Interviewer: The target is subunit 5B of the actin-related protein 2/3 complex from Arabidopsis thaliana, and the binder is an 88-residue minibinder.

The target sequence: MAGAAAFVEADNAEEIMARIETKSQKIESLLKHYKHVEALKTALDGSPPKTLDERCKSANWIVVHRAIMAIKDIEGMLNSLTAEYYDILMKYLYRGLSTGDEPTCEQCLMIHEKLTERAGLGCILRCLSDTTNTV

The starting binder: SIARLQGIKSRLRSNILLMKAELLGSKEPLPELKAIVAALNKSADKLKKKFASEAQDDSDAAKKEIVQVKKLIKEYDAVAAKMQKKLQ

Here is the predicted structure of the unmutated complex.
Amino acid sequence: MAGAAAFVEADNAEEIMARIETKSQKIESLLKHYKHVEALKTALDGSPPKTLDERCKSANWIVVHRAIMAIKDIEGMLNSLTAEYYDILMKYLYRGLSTGDEPTCEQCLMIHEKLTERAGLGCILRCLSDTTNTV
Amino acid sequence: SIARLQGIKSRLRSNILLMKAELLGSKEPLPELKAIVAALNKSADKLKKKFASEAQDDSDAAKKEIVQVKKLIKEYDAVAAKMQKKLQ
């Protein structure tokens, strides 16, 4: 049973990479126009890509990381997000914490504090226990 | 200031919760878990240094916050020690 790998391979890696590249271009445009929350929403939409391919996961992380690091007003960003984004955002925060990059870790801890206040402990527990839809 | 003490308190509570969640629910590979724990310990060290500077405030309101931050530092150290045993 447990066919987790079968669930992950919905599309081939080239198709996933192309969608990530398109998303990246849209995010760059949004950031150029100071649309930070829209850039983050764009990065989170359709996430995570269903793949075990590490190249795709790394490329997707680069896109999400750029949007996360652009956020200056964390409370304002969370006010603008709907609850549907909370679980996926939390997963990316944990990925950021695992990078060992100090500026990334600091930003992720600041967001984690405020997101936890809004989303509750259940969001954290769902994130940490999910071994199938990893980012 | 009282606002800075309250900020330290909030960050310590969040770091404690994160460490506890990792203790209870983590299924991450060991290298990733070690990286997260290192980030938390580094954050806690920065907060302790900031607290040492802010703990000089003599006001009654600041004294109350100082007591609460000291309690949270002890709590963080306890949970970090449990995590250290889990990691080896």
């Amino acid at each position: 049973m447990a066919g987790a790998a079968a669930f992950v391979e919905a599309d081939n890696a080239e198709e996933i990479m192309a969608r990530i590249e398109t998303k990246s271009q849209k995010i760059e445009s949004l950031l150029k126009h100071y649309k930070h929350v829209e850039a983050l929403k764009t990065a989170l939409d359709g996430s995570p890509p269903k793949t075990l391919d590490e190249r795709c996961k790394s490329a997707n992380w680069i896109v999400v990381h750029r949007a996360i690091m652009a956020i200056k007003d964390i409370e304002g960003m969370l006010n603008s997000l709907t609850a549907e984004y909370y679980d996926i955002l939390m997963k990316y925060l944990y990925r950021g914490l695992s990078t060992g990059d100090e500026p990334t870790c600091e930003q992720c801890l600041m967001i984690h504090e405020k997101l936890t206040e809004r989303a509750g402990l259940g969001c954290i527990l769902r994130c940490l226990s999910d071994t199938t839809n990893t980012v | 200031s009282i606002a800075r003490l309250q900020g330290i308190k909030s960050r310590l509570r969040s770091n404690i919760l994160l460490m506890k969640a990792e203790l209870l629910g983590s299924k991450e590979p060991l290298p990733e878990l070690k990286a997260i724990v290192a980030a938390l310990n580094k954050s806690a060290d920065k907060l302790k240094k900031k607290f040492a500077s802010e703990a000089q405030d003599d006001s009654d309101a600041a004294k109350k916050e100082i007591v609460q931050v000291k309690k949270l530092i002890k709590e963080y150290d306890a949970v970090a020690a449990k995590m250290q045993k889990k990691l080896q």

Where do they meet?

Designer: On a mostly helical surface, where target Tyr94, Leu97, Leu121, Ile124 and Leu128 offer nonpolar contacts and target Glu102 and Glu113 carry negative charge. The binder covers it with its first two helices and their connecting loop. All structures and binding effects here are computed, not measured.

Interviewer: Each trial mutates the parent sequence, meaning the best binder so far. Briefly: Ser10 to Gly with Glu28 to Leu, and binding?

Designer: No predicted effect, so the parent stays. In the first helix, Gly10 gives up serine's hydrogen bond to target Glu113. In the loop, Glu28 only grazes the target and Leu28 finds no lasting contact. New hydrogen bonds from binder Ser14 and Lys27 may compensate.

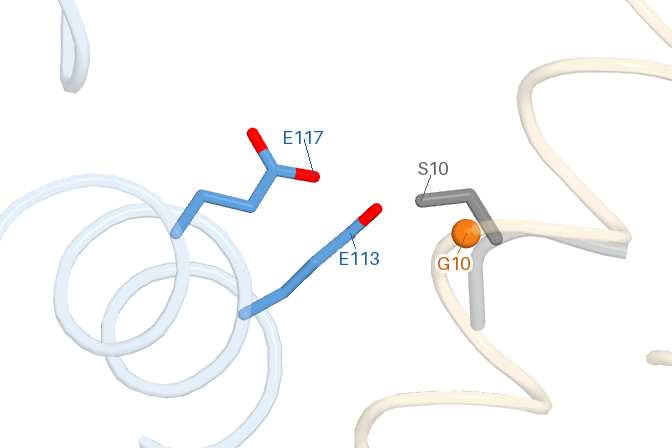
Ser10 to Gly near target Glu113 and Glu117, with the old side chain gray, the new orange and target residues blue. The close-ups each come from a single predicted structure, whose polar contacts are dashed; the text goes by what most predictions agree on, which may be fewer bonds.

Interviewer: Do Arg11 to Trp, Leu18 to Asp and Gly25 to Val do anything to binding at all?

Designer: Yes, they are predicted to weaken it greatly, leaving no reliable placement. The parent's Arg11 forms a salt bridge with target Glu113, and its Leu18 rests against target Tyr94 and His112. Removing the bridge or burying an aspartate could each be costly.

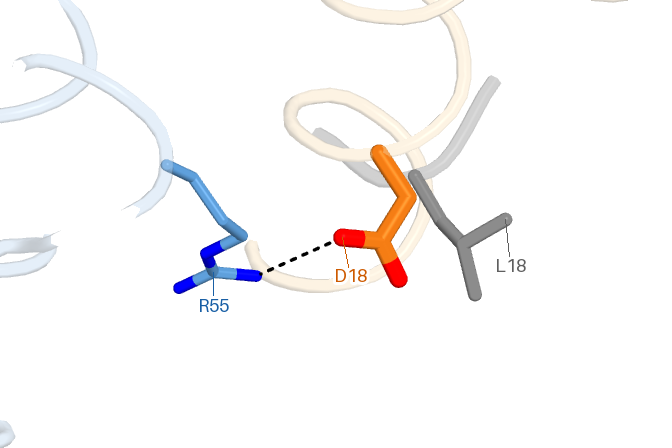
Leu18 to Asp, with target Arg55.

Interviewer: Predict the consequence of Ala21 to Glu, Glu28 to Ala and Lys42 to Asp for target engagement.

Designer: Probably much weaker engagement, with no trustworthy pose. Ala21 lies near nonpolar target Ile124 and Leu128, poor company for a charge. In the second helix, Asp42 replaces a lysine paired with target Glu102, possibly turning attraction into repulsion.

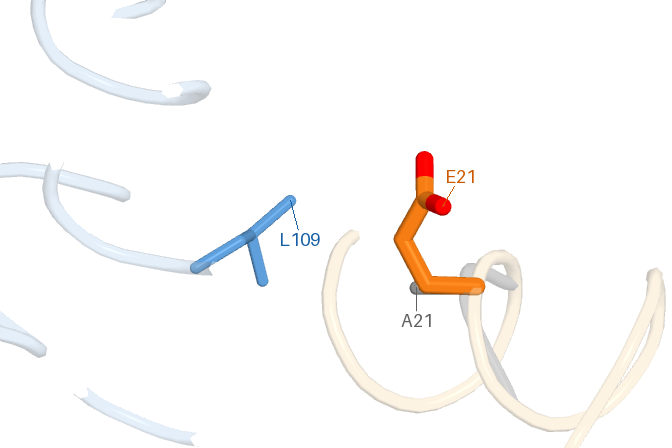
Ala21 to Glu, with target Leu109.

Interviewer: What about Ser10 to Asn, Arg11 to His and Leu17 to Tyr?

Designer: They badly impair predicted binding, and the binder's position becomes uncertain. Ser10 and Arg11 supply the parent's polar links to target Glu113, while its Leu17 meets target Leu121 and Ile124. Both patches change together, so the cause is unresolved.

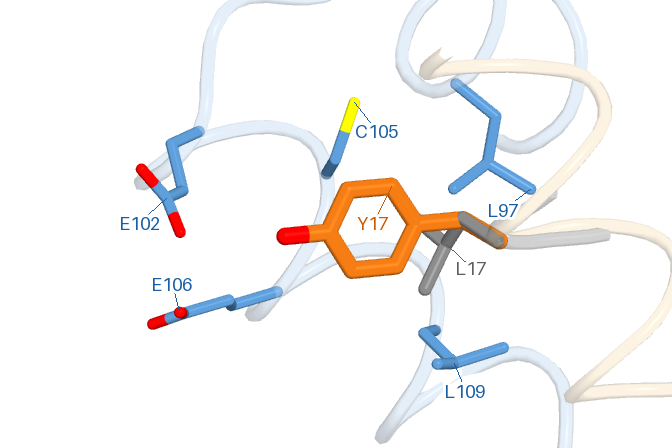
Leu17 to Tyr, with target Leu97, Cys105 and Leu109.

Interviewer: Do Leu17 to Glu and Ile36 to Val change binding?

Designer: Not really, the prediction is neutral, though the binder sits differently. Position 17 moves from target Leu121 and Ile124 to target Leu97. Position 36 leaves target Leu97 and Ser98 and only brushes the vacated pair. The starting design remains the parent.

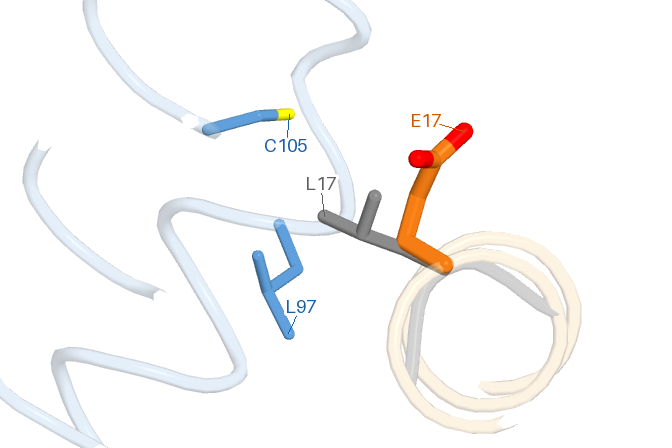
Leu17 to Glu, with target Leu97 and Cys105.

Interviewer: What do you expect from Arg11 to Lys, Ile36 to Trp and Ser43 to Tyr?

Designer: Probably far weaker engagement, without a dependable pose. Ile36 fits against target Leu97 and Ser98, and binder Ser43 skims target Leu109, so large rings may crowd this face. Lys11 keeps arginine's charge but may not reproduce its bridge.

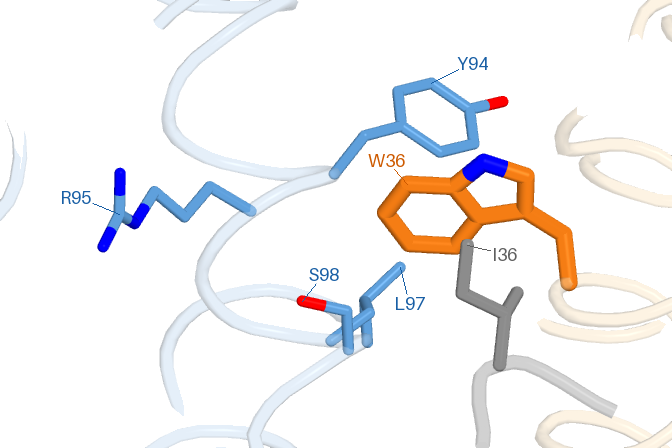
Ile36 to Trp, with target Tyr94, Arg95, Leu97 and Ser98.

Interviewer: Briefly: Ile2 to Leu, Lys27 to Gly and Glu28 to Leu?

Designer: They improve predicted binding, and this becomes the parent sequence. Position 27 trades contact with target Thr131 for a backbone-to-backbone hydrogen bond with target Leu128, which binder Leu28 now also leans on. Glycine's flexibility may let the loop settle closer. Position 2 stays off the interface.

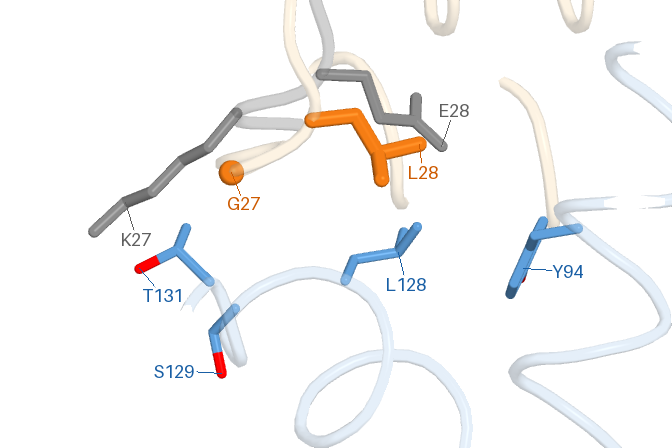
Lys27 to Gly and Glu28 to Leu, with target Tyr94, Leu128 and Thr131.

Interviewer: Do Ser14 to Ala, Glu22 to Leu and Leu28 to Ala do anything?

Designer: Yes, they greatly strengthen modelled binding, and all are carried forward. Ala14 loses a hydrogen bond to target His112, and binder Ala28 mostly releases target Leu128. Leu22 meets that same leucine as the glutamate does, but without a charge. That nonpolar match is a plausible, though not isolated, cause.

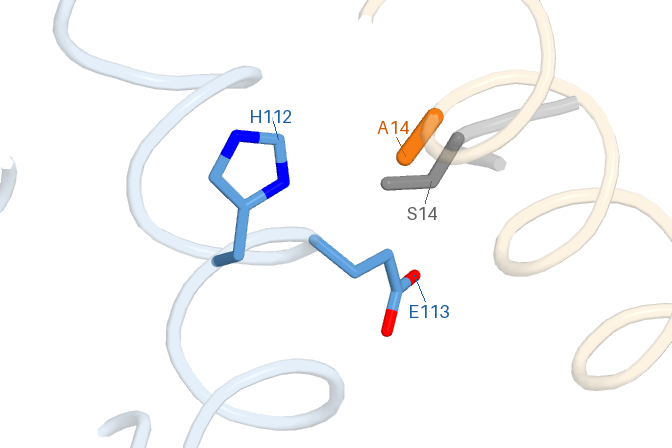
Ser14 to Ala, with target His112 and Glu113.

Interviewer: Predict the consequence of Leu24 to Pro, Gly27 to Lys and Phe51 to Leu.

Designer: Probably much weaker engagement. Lys27 returns to target Thr131, giving up the backbone bond, and binder Leu17 loses target Leu121 and Ile124. Pro24 drops a faint contact with target Leu125 and may distort the first helix. Position 51 has no stable contact either way.

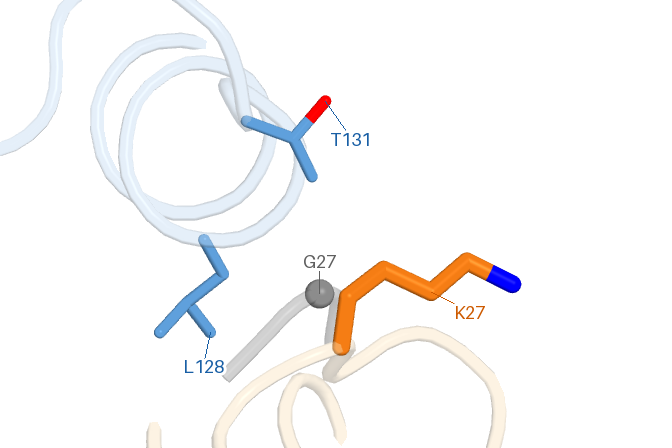
Gly27 to Lys, with target Leu128 and Thr131.

Interviewer: Ser10 to Asp with Leu17 to Arg, and binding?

Designer: No predicted effect. Asp10 replaces hydrogen bonds to target Glu113 and Glu117 with a like charge beside the former. Arg17 leaves the nonpolar patch for target Thr116. Rearranged salt bridges from binder Arg11 and Lys46 may offset those costs.

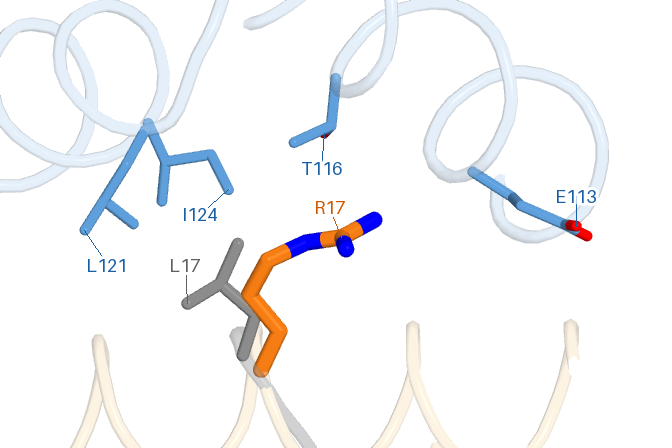
Leu17 to Arg, with target Glu113, Thr116, Leu121 and Ile124.

Interviewer: Do Leu22 to Glu and Gly27 to Lys affect binding?

Designer: Yes, they weaken it sharply in the prediction, and no convincing pose emerges. Both restore starting residues where the parent holds target Leu128, through Leu22's side chain and Gly27's backbone. This suggests that the target leucine is an important anchor.

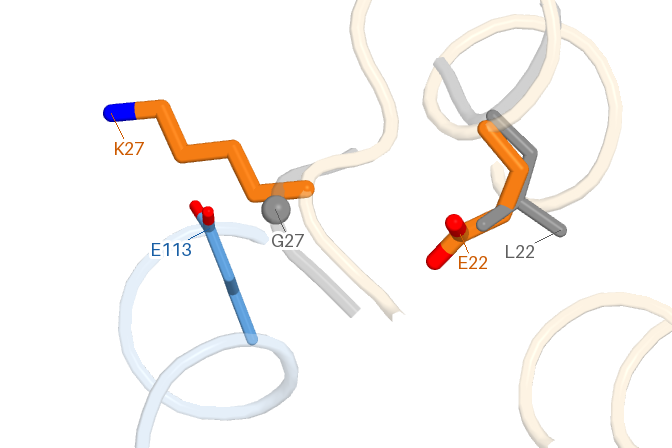
Gly27 to Lys and Leu22 to Glu, with target Glu113.

Interviewer: What follows from Leu17 to Ala and Lys34 to Gln?

Designer: Probably no change in engagement. The short Ala17 hardly reaches target Leu121 and Ile124, so leucine's packing there seems dispensable. Neither residue at binder position 34 holds the target. The parent is unchanged.

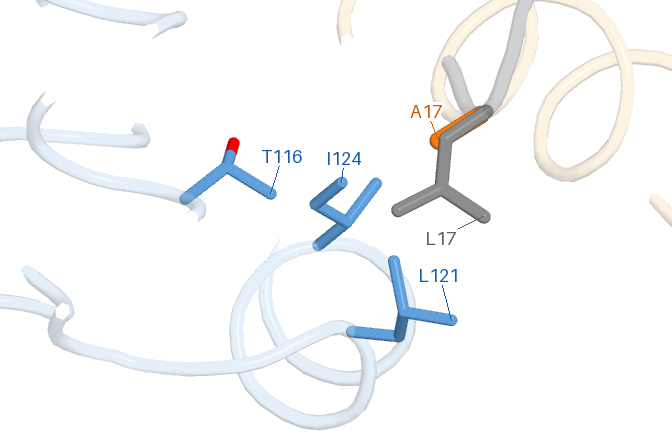
Leu17 to Ala, with target Thr116, Leu121 and Ile124.

Interviewer: Briefly: Ser10 to Gly and Ala14 to Ser?

Designer: They improve predicted binding slightly, giving a new parent sequence. Gly10 loses the hydrogen bonds to target Glu113 and Glu117, while binder Ser14 sits against target Glu113 as alanine does. The contacts don't explain the gain.

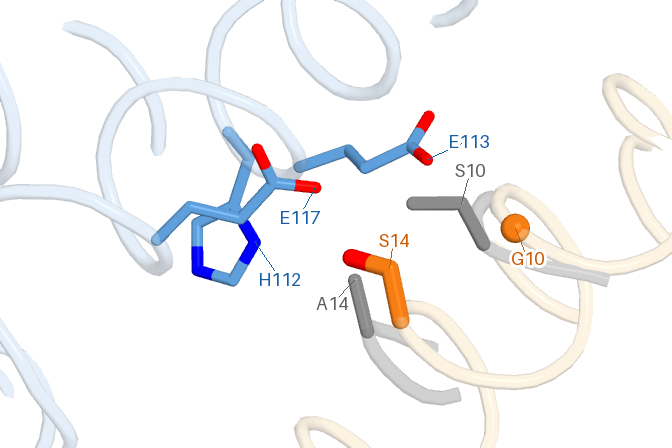
Ala14 to Ser and Ser10 to Gly, with target His112, Glu113 and Glu117.

Interviewer: Do Leu22 to Ile, Ser26 to Trp and Lys46 to His make any difference?

Designer: Yes, they slightly weaken computed binding. Trp26 gains contact with target Leu128, but binder Ile22 scarcely reaches it and Gly27's backbone bond disappears. His46 also gives up the salt bridge to target Glu102. The new packing apparently falls short of repaying those losses.

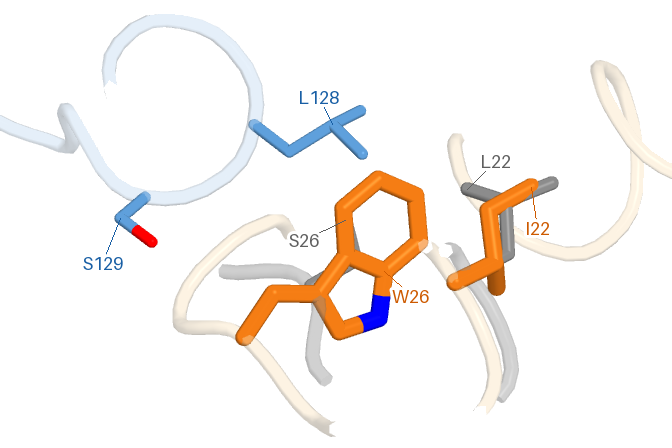
Ser26 to Trp and Leu22 to Ile, with target Leu128 and Ser129.

Interviewer: Predict the consequence of Leu18 to Gly, Ala35 to Ser and Ala39 to Phe.

Designer: Probably far weaker engagement. Gly18 has no side chain to fill the space against target Tyr94 and His112, and may loosen the helix. Ser35 adds a hydrogen bond to target Ser98's backbone, and binder Phe39 reaches target Leu109 as well as Cys105, but these additions don't rescue the design.

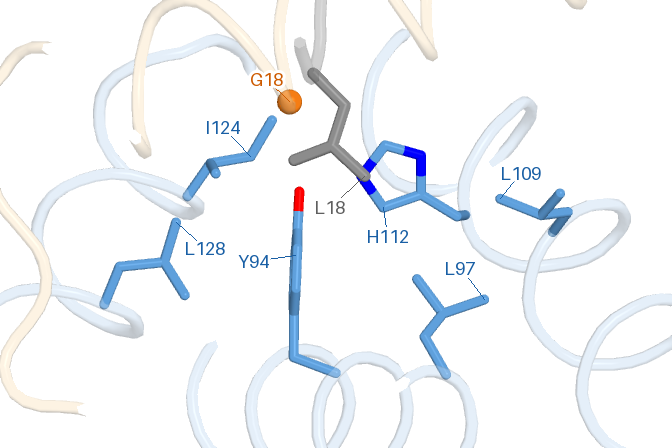
Leu18 to Gly, with target Tyr94, His112, Ile124 and Leu128.

Interviewer: How about Leu18 to Ser, Gly27 to Trp and Ala35 to Thr?

Designer: They impair predicted binding. Ser18 hydrogen-bonds to target Tyr94, probably a poor substitute for leucine's nonpolar bulk. Trp27 lies against target Leu128 and Ser129 but lacks glycine's backbone bond. Thr35 keeps the contact with target Ser98.

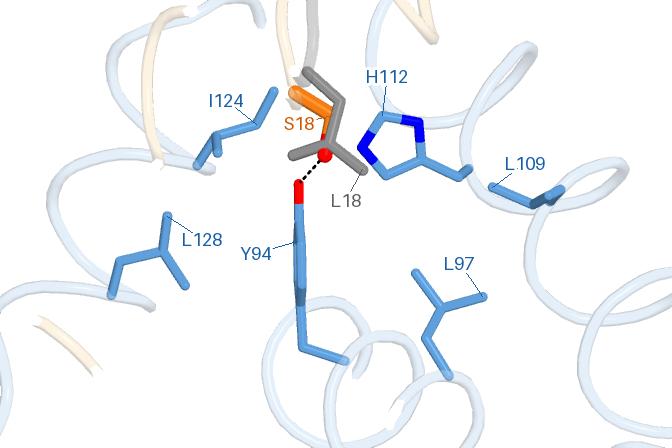
Leu18 to Ser, with target Tyr94, Leu97 and His112.

Interviewer: Do Ala21 to Leu, Glu32 to His and Ala35 to Val do anything to binding?

Designer: Not really, they are neutral as modelled. Leu21 gains packing with target Ile124, and binder His32 joins Val35 against target Ser98. Meanwhile binder Leu22 and Gly27 lose their hold on target Leu128, so gains and losses may cancel.

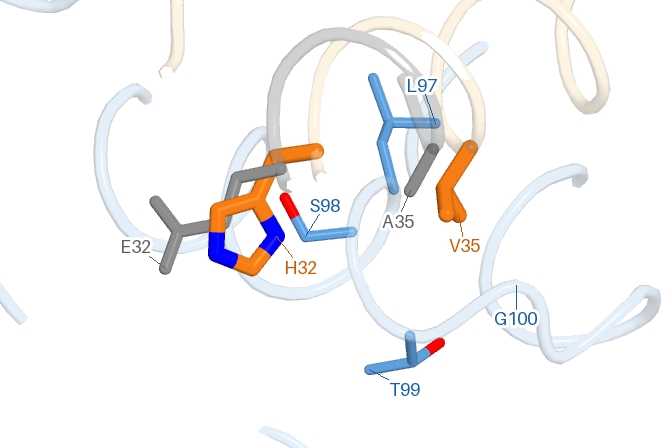
Ala35 to Val and Glu32 to His, with target Leu97, Ser98 and Thr99.

Interviewer: What do you expect from Gly10 to Ser, Ser26 to Leu and Ala39 to Val?

Designer: Probably weaker engagement, despite added contacts. Ser10 regains its hydrogen bond to target Glu113, binder Leu26 meets target Leu125 and Leu128, and binder Val39 adds target Leu109. However, binder Ile36 loses target Ser98. Extra bulk at position 39 might shift the second helix, but the contacts give no clear explanation.

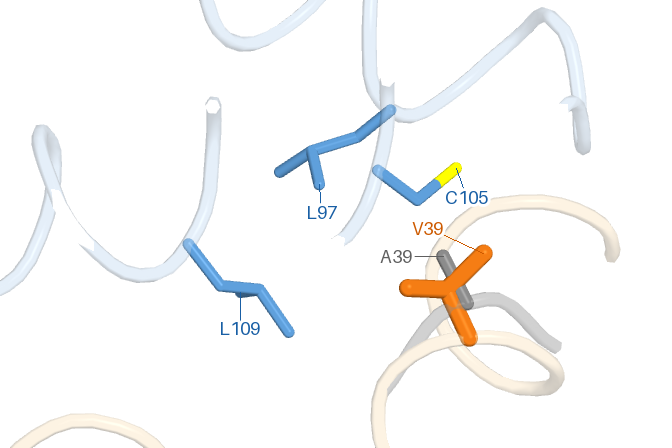
Ala39 to Val, with target Leu97, Cys105 and Leu109.

Interviewer: Briefly: Ser26 to His and Ser43 to Asp?

Designer: They slightly impair predicted binding. His26 loses serine's faint touch on target Leu128, and binder Gly27's backbone bond goes too. Asp43 contacts target Leu109 but brings negative charge near target Glu106, whose salt bridge with binder Arg11 is lost. Either mutation could contribute.

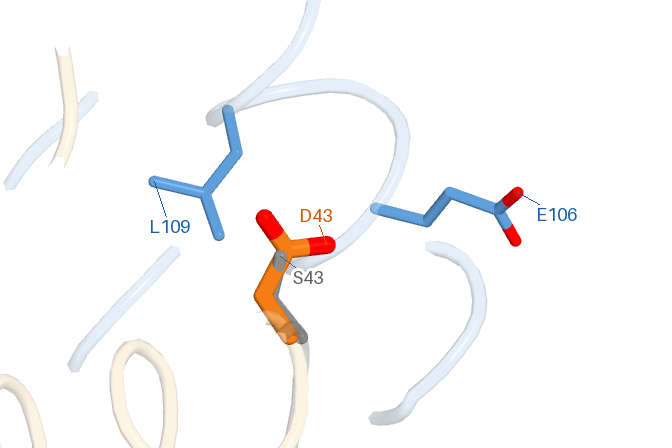
Ser43 to Asp, with target Glu106 and Leu109.

Interviewer: Which design comes out best overall?

Designer: The parent sequence from the trial pairing Ser10 to Gly with Ala14 to Ser: SLARLQGIKGRLRSNILLMKALLLGSGAPLPELKAIVAALNKSADKLKKKFASEAQDDSDAAKKEIVQVKKLIKEYDAVAAKMQKKLQ

It differs from the start by Ile2 to Leu, Ser10 to Gly, Glu22 to Leu, Lys27 to Gly and Glu28 to Ala. Its predicted binding is far better, and its interface is modelled with confidence.

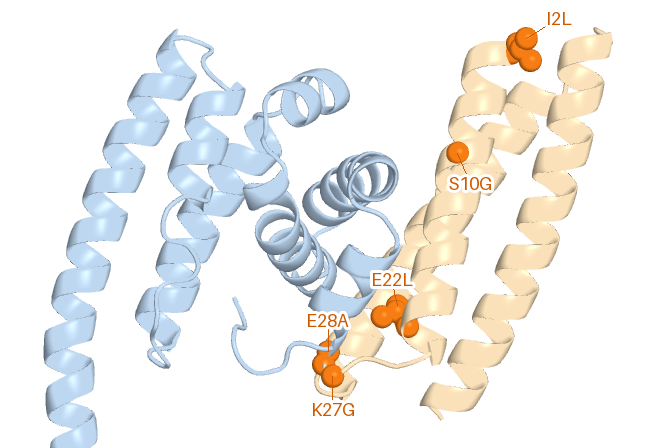
The final complex, with the target pale blue, the binder pale orange and side chains that differ from the start as orange spheres.

Interviewer: So what does this target want from a binder?

Designer: The predictions favor a nonpolar center, with binder Leu18 against target Tyr94 and His112, and binder Leu22 against target Leu128. They also favor glycine at loop position 27, whose backbone bonds to that same target leucine.

Along the second helix they favor modest nonpolar side chains: binder Ala35 and Ile36 at target Ser98, binder Ala39 at target Cys105, and binder Leu40 at target Leu109. Positive residues suit the acidic positions, with binder Arg11 pairing with target Glu106 and binder Lys46 with target Glu102. Binder position 17 is fairly tolerant, and position 10 needs no hydrogen bond.

Because the mutations come in groups, individual blame is an inference. Still, the predictions argue against tiny or polar residues at binder position 18, acids at 21, 22 or 42, replacing Gly27, and added bulk at 36 or 39.